# Tuning a minibinder against a bacterial MABP domain

The target, from a bacterial MABP domain-containing protein: MATPIQQLTNQVDDNPGPKYQPPWDFLPVDTNTGVGGKYIYIGYISGDSNPVTSINFVAYSQAQANPPSGWSWTGQDLKQGAGGKFIYMIWKNGEPGKQPISALQLLVTNQPSPPYIAGYEAINQDLNQGAGGPYIWPYYSTTVQMQAKAEAILVKE

The starting design, a 65-residue minibinder: MNTLSIKFNGSLYKLADEIVKKFPKFKFKYEIIDGKLILYSKSYSQLRYILKSLSKKYKLKKFIQ

This is the structural model for those sequences.
């Protein structure tokens, strides 16, 4: 069984990231890809204590003070400093009878609807809606395990 | 498992030994293969912390995630 996501957050910075911020791991895609503004990343902690069971993204013409009733959020507009809609990540934990969500990913593409990705469910909300850049489609899975593969070159001088 | 693959212009084994000694409480495995030191962990944040620590001592020329 894939390890669930149990916590979600955002990292916001003036410079490209994601910046190292333990205990968080981060998706590598800036939600402002291609449209300027702040560099904004979705962060997560994997674990089975009160797992995330629902994730959605919602867009508004105006900034919001509160999440939709019954949902959790950070309150972070994923388009901060760019044009377009105000877009928020929202989630629920521990809903009875729901399978835990184990993976989340963002696809940057020129396709105006989210393409199929095996093992994932698309969320039909473009994270660049109205901002004039590429499309950014979110996907979640209840079966795929979050895995990060990183590469570095270190030089002894 | 999460992975961090490191190319290094010095001894990969000495680098691996340095990491093991600096982070005795971290749970990770390593392999040296194909000219790379590969770290494996269930915690990506621990792998990133290791890299951050090494980057204080060595020059980080490239990082891809």

In the starting model, the binder's first and fourth strands pair with the target's C-terminal strand, Ala148 to Val155, through backbone hydrogen bonds. The binder's second helix lies against the target loop carrying Tyr20 and Asp25. Nothing here was tested at the bench: every structure and every effect on binding is a model's prediction.

## The first strand and the helix beside it

The first mutant changes serine 5 to glutamate and lysine 42 to glutamine. Ser5 pairs with the target's Ala150 and Ala152 and rests against Glu151, while Lys42 has no lasting contact. The mutant ranks better and becomes the best design so far. Glu5 keeps the pairing and forms a salt bridge with the target's Lys149, which may outweigh repulsion from Glu151. Gln42 grazes the target's Asp25 and could also contribute.

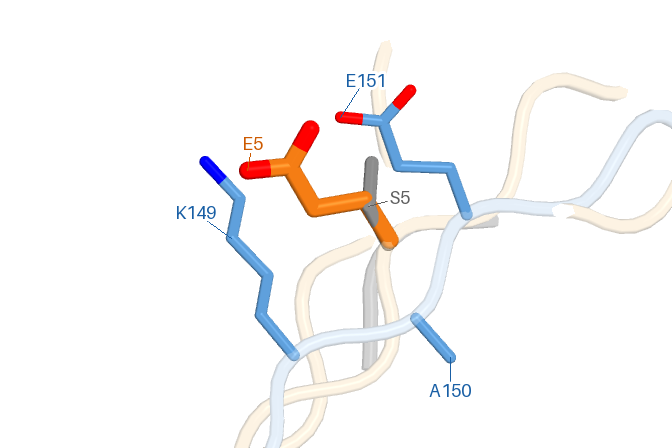
Serine 5 to glutamate beside Lys149, Ala150 and Glu151, with the old side chain gray, the new one orange and target residues blue. The close-ups each come from a single predicted structure, whose polar contacts are dashed; the text counts only contacts that most of the models share.

Next come tyrosine 49 to glutamate and phenylalanine 63 to valine. The old rings lie on the target's Tyr20 and Ala150, respectively. This mutant ranks far worse, and the model cannot place it reliably. Losing two aromatic contacts together may be too much for this version of the binder, but neither substitution can be blamed individually.

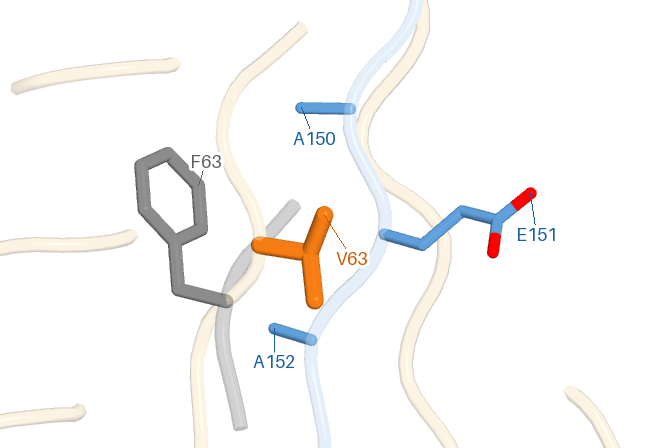
Phenylalanine 63 to valine, overlaid on the earlier pose, near target Ala150, Glu151 and Ala152.

Leucine 4 to lysine and phenylalanine 8 to histidine alter the first strand, where Leu4 touches the target's Ala150 and Phe8 covers Leu154 and Lys156. The result is a poorer predicted binder with an uncertain placement. Polar side chains probably suit these greasy contacts less well.

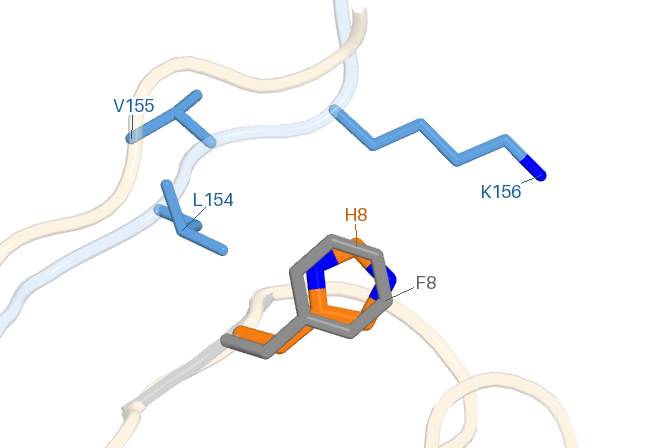
Phenylalanine 8 to histidine, overlaid on the earlier pose, near target Leu154, Val155 and Lys156.

Serine 11 to asparagine and lysine 52 to glutamate replace two residues that now have no consistent hold on the target. The modelled interaction gets stronger, and both substitutions are kept. Asn11 stays clear and Glu52 only brushes the target's Pro18, so contacts do not explain the gain.

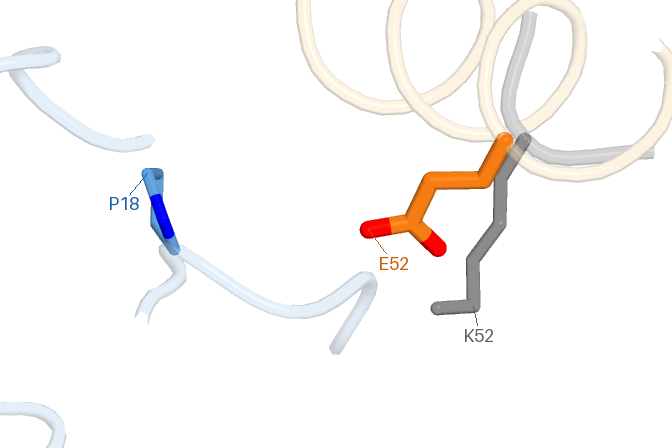
Lysine 52 to glutamate near the target's Pro18.

## Around the target's Leu154

Glutamine 46 to tryptophan and tyrosine 58 to tryptophan add bulk at two sites. Gln46 sits against the target's Tyr20, and Tyr58 spans Leu154, Val155 and Lys156. The mutant ranks worse. Trp46 hardly reaches Tyr20, Trp58 gives up Leu154, and the binder's Phe26 also leaves Tyr20. The larger rings seem to fit less snugly.

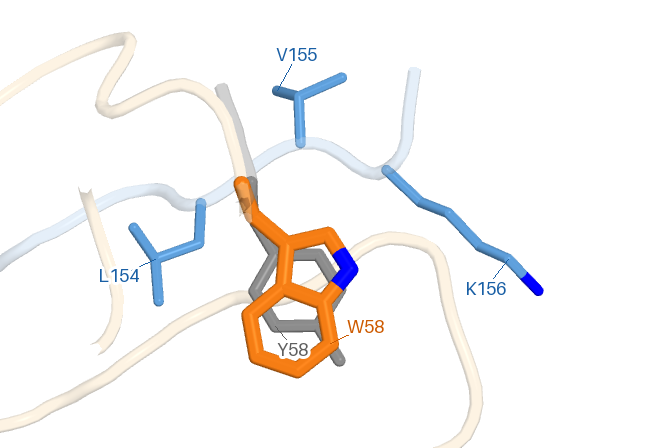
Tyrosine 58 to tryptophan beside the target's Leu154, Val155 and Lys156.

Leucine 54 to tyrosine and leucine 60 to lysine replace two side chains that meet the target's Leu154. The modelled interaction gets weaker. Lys60 still touches Leu154, but Tyr54 only skims it, and several contacts with the target's Tyr20 and Asp25 disappear. Added bulk and charge may disturb this hydrophobic cluster.

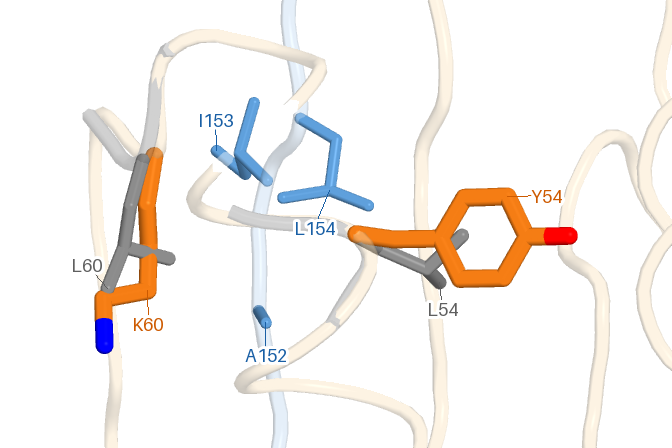
Leucine 54 to tyrosine and leucine 60 to lysine beside the target's Ala152, Ile153 and Leu154.

## Near the target's Ala148 and Ala150

The next mutant carries asparagine 2 to tyrosine and glutamate 5 to valine. Asn2 hydrogen-bonds to the backbone of the target's Ala148, and Glu5 pairs with Ala150 and Ala152 while lying against Glu151. It is a poorer predicted binder. Tyr2 trades its backbone bond for one to the target's Tyr44, plus packing along Met146 to Ala148. Val5 keeps the pairing but cannot form a salt bridge. Either change could account for the decline.

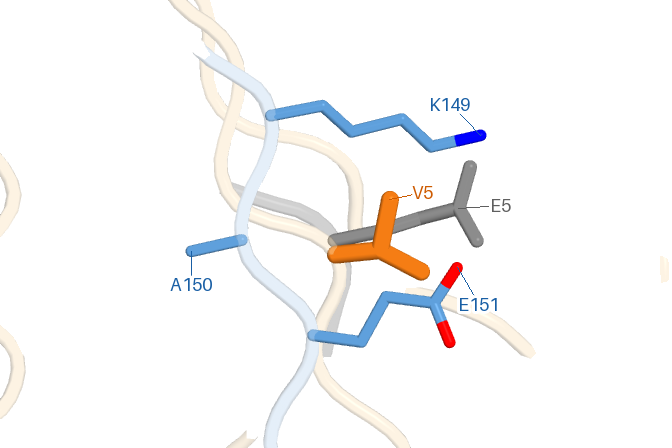
Glutamate 5 to valine beside the target's Lys149, Ala150 and Glu151.

Tyrosine 44 to lysine arrives with glutamate 52 to glutamine. The binder's Tyr44 covers the target's Ala148 and Ala150, and its backbone bonds to Asp25, whereas Glu52 just grazes Pro18. The mutant ranks far worse, with no dependable binding geometry. The lost ring is the likelier cause, since it links the target's strand and loop.

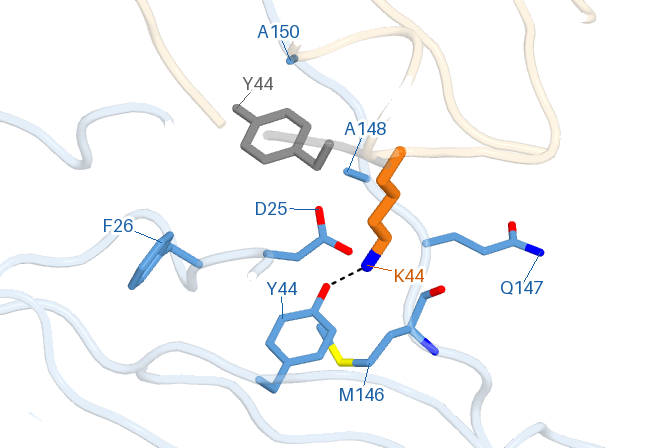
Tyrosine 44 to lysine, with target residues including Asp25, Ala148 and Ala150.

Leucine 4 to phenylalanine and serine 43 to asparagine enlarge residues that touch the target's Ala150 and hydrogen-bond to its Asp25, respectively. The modelled interaction weakens. Phe4 gains no new partner, and Asn43 loses the hydrogen bond, so the extra size appears to buy little.

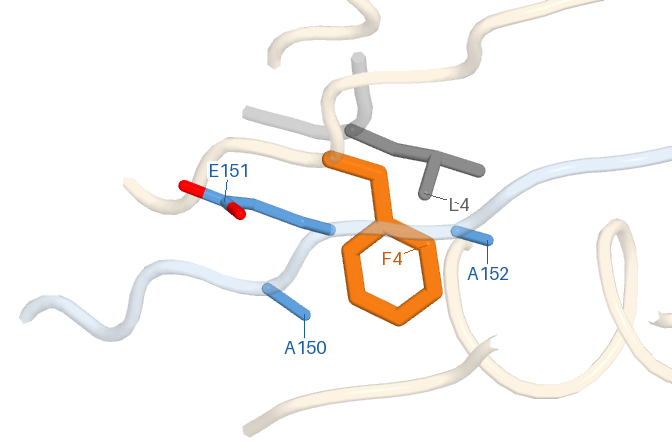
Leucine 4 to phenylalanine beside the target's Ala150, Glu151 and Ala152.

## The second helix and the fourth strand

Three substitutions now come together: tyrosine 49 to glutamate, lysine 61 to isoleucine and isoleucine 64 to lysine. Tyr49 rests on the target's Tyr20, Lys61 pairs with Ile153 and touches Val155, and Ile64 pairs with Glu151. The mutant is a far better predicted binder and becomes the best design so far.

Both strand positions keep their contacts, while Glu49 lies against the target's Lys19 and Tyr20 and hydrogen-bonds to the Tyr20 backbone. The binder's Gln46 also gains a bond to Tyr20, and its Tyr44 reaches Pro18 and Pro28, although Ser43 and Ser45 lose some contacts. A better-seated helix is a plausible explanation. Glu49 also appeared in a mutant that ranked far worse, so its effect seems to depend on the surrounding sequence.

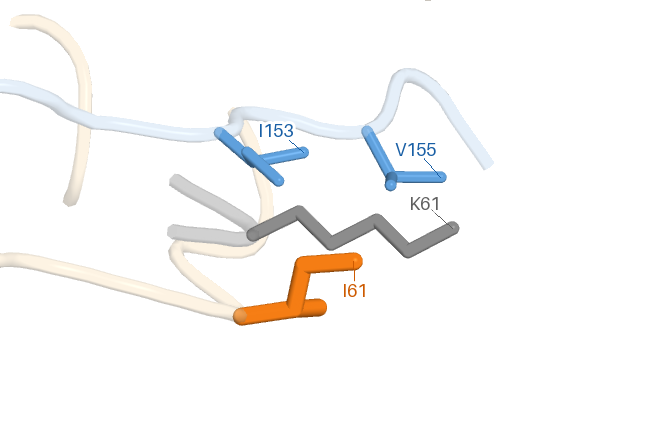
Lysine 61 to isoleucine beside the target's Ile153 and Val155.

Methionine 1 to histidine is paired with arginine 48 to glutamate. Met1 lightly touches the target's Met146 to Ala148, while Arg48 lies along Gly17 and Pro18 and bonds to the Gly17 backbone. The mutant ranks far worse and cannot be positioned with confidence. Glutamate cannot donate a side-chain hydrogen bond as arginine does, making position 48 the main suspect.

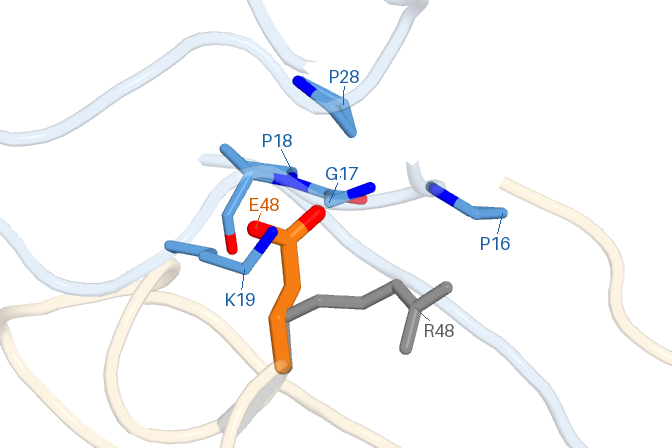
Arginine 48 to glutamate, overlaid on the earlier pose, near target Gly17, Pro18 and Lys19.

Isoleucine 61 to lysine and phenylalanine 63 to valine change residues that contact the target's Ile153 and Val155, and its Ala150, respectively. Predicted binding is about the same, and neither is adopted. Lys61 matches the isoleucine's contacts, presumably through its long carbon chain, while Val63 just reaches the target's Glu151 and Ala152. Neither old side chain looks essential in this background.

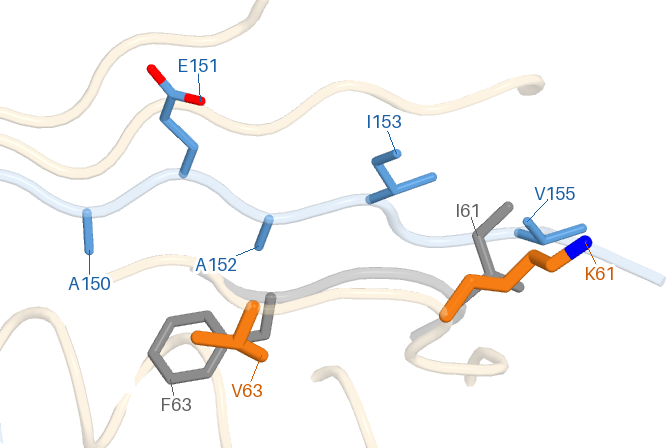
Isoleucine 61 to lysine and phenylalanine 63 to valine along the target's Ala150 to Ile153 and Val155.

Then come phenylalanine 8 to methionine and lysine 64 to isoleucine. Phe8 covers the target's Leu154 and Lys156, and Lys64 pairs with Glu151 through its backbone. The mutant ranks about level, so the best design so far stands. Met8 retains the hydrophobic contact with Leu154, and Ile64 the pairing. With positions 61 and 64 each reverted at little apparent cost, Glu49 is the likeliest source of the earlier jump, though it is never tested alone.

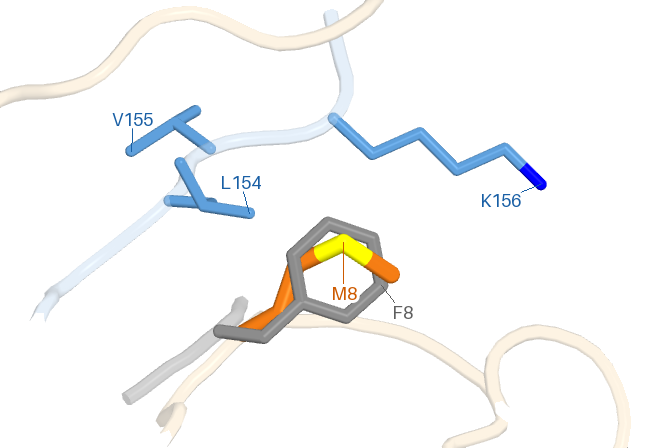
Phenylalanine 8 to methionine beside the target's Leu154, Val155 and Lys156.

## The target's C-terminal end

Asparagine 9 to leucine accompanies leucine 60 to aspartate. Asn9 touches the target's Val155 and Lys156 and bonds to the Lys156 backbone, while Leu60 sits on Leu154. This is a far poorer predicted binder, without a trustworthy placement. Leucine has no side-chain hydrogen bond to offer, and aspartate puts charge into a hydrophobic cluster, so both may hurt.

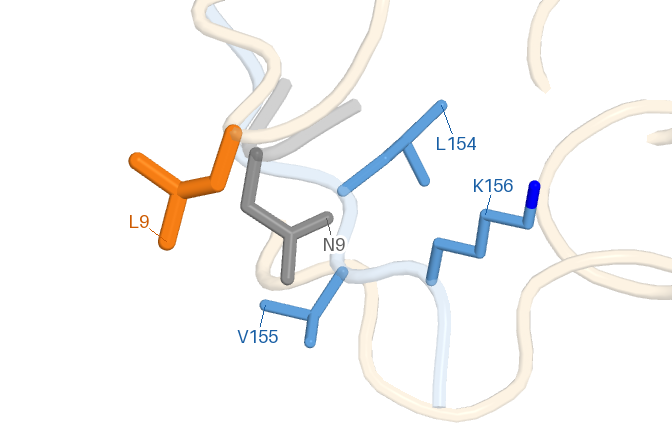
Asparagine 9 to leucine, overlaid on the earlier pose, near target Leu154, Val155 and Lys156.

Another mutant combines isoleucine 6 to lysine, tyrosine 58 to asparagine and lysine 64 to tyrosine. Ile6 and Tyr58 both contact the target's Leu154, and Lys64 pairs with Glu151. It ranks far worse, and the model settles on no reliable arrangement. Stripping two hydrophobic partners from Leu154 seems a likelier cause than the change at 64.

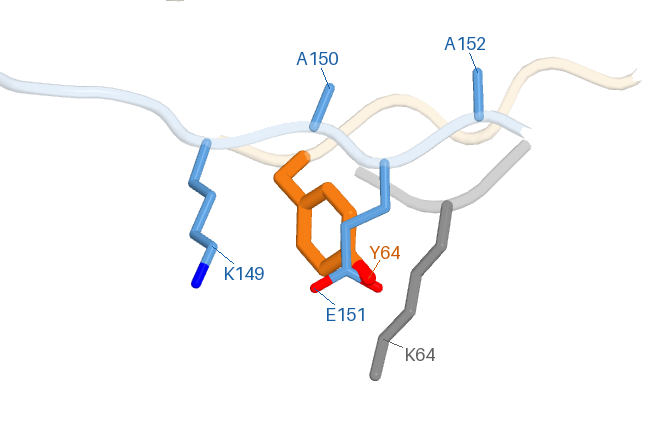
Lysine 64 to tyrosine, overlaid on the earlier pose, near target Lys149 to Ala152.

Asparagine 9 to histidine and glutamine 46 to arginine replace residues that hydrogen-bond to the target's Lys156 backbone and Tyr20, respectively. The modelled interaction gets far weaker. Both bonds vanish, although His9 pairs with Leu154 and Arg46 still touches Tyr20. The binder also loses the bond from Glu49 to Tyr20 and the salt bridge from Lys59 to Glu157, suggesting that the two amides help hold their neighbors in place.

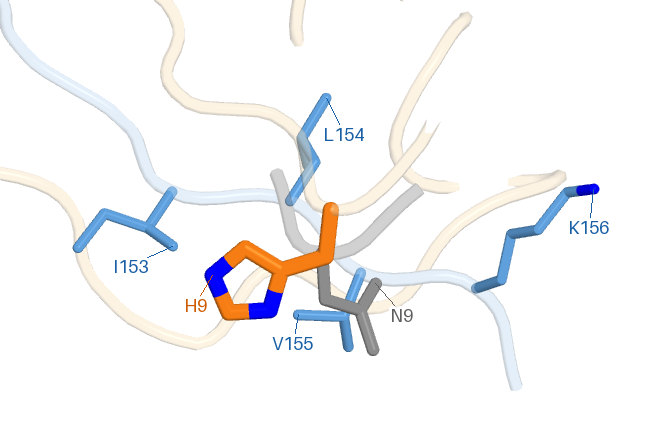
Asparagine 9 to histidine beside the target's Ile153 to Lys156.

## The interface as a whole

The best design overall carries Glu5, Asn11, Gln42, Glu49, Glu52, Ile61 and Lys64. It ranks far better than the start, and its interface is predicted with confidence.

Its sequence: MNTLEIKFNGNLYKLADEIVKKFPKFKFKYEIIDGKLILYSQSYSQLREILESLSKKYKLIKFKQ

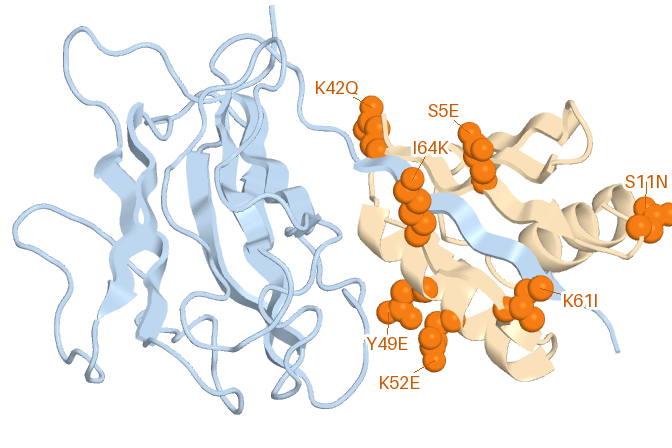
The final complex, with the target pale blue, the binder pale orange and side chains that differ from the start as orange spheres.

Because substitutions came in groups, lessons about single positions are inferences. The predictions favor a binder that pairs two strands with the target's C-terminal strand and surrounds its Leu154 with hydrophobic side chains: Ile6, Leu51, Leu54, Tyr58, Leu60 and phenylalanine or methionine at 8. They also favor the binder's Leu4 and Tyr44 over the target's Ala150, and Glu5 near its Lys149.

Along the target's Gly17 to Tyr20 loop, the preference is for well-placed hydrogen bonds from the binder's Gln46, Arg48 and, in this background, Glu49. Asn9 serves the same role at the target's Lys156. Binder positions 61, 63 and 64 appear more forgiving. The changes to avoid, by these predictions, are charge or extra bulk around the target's Leu154, loss of the binder's Tyr44 ring, and replacements that give up those hydrogen bonds.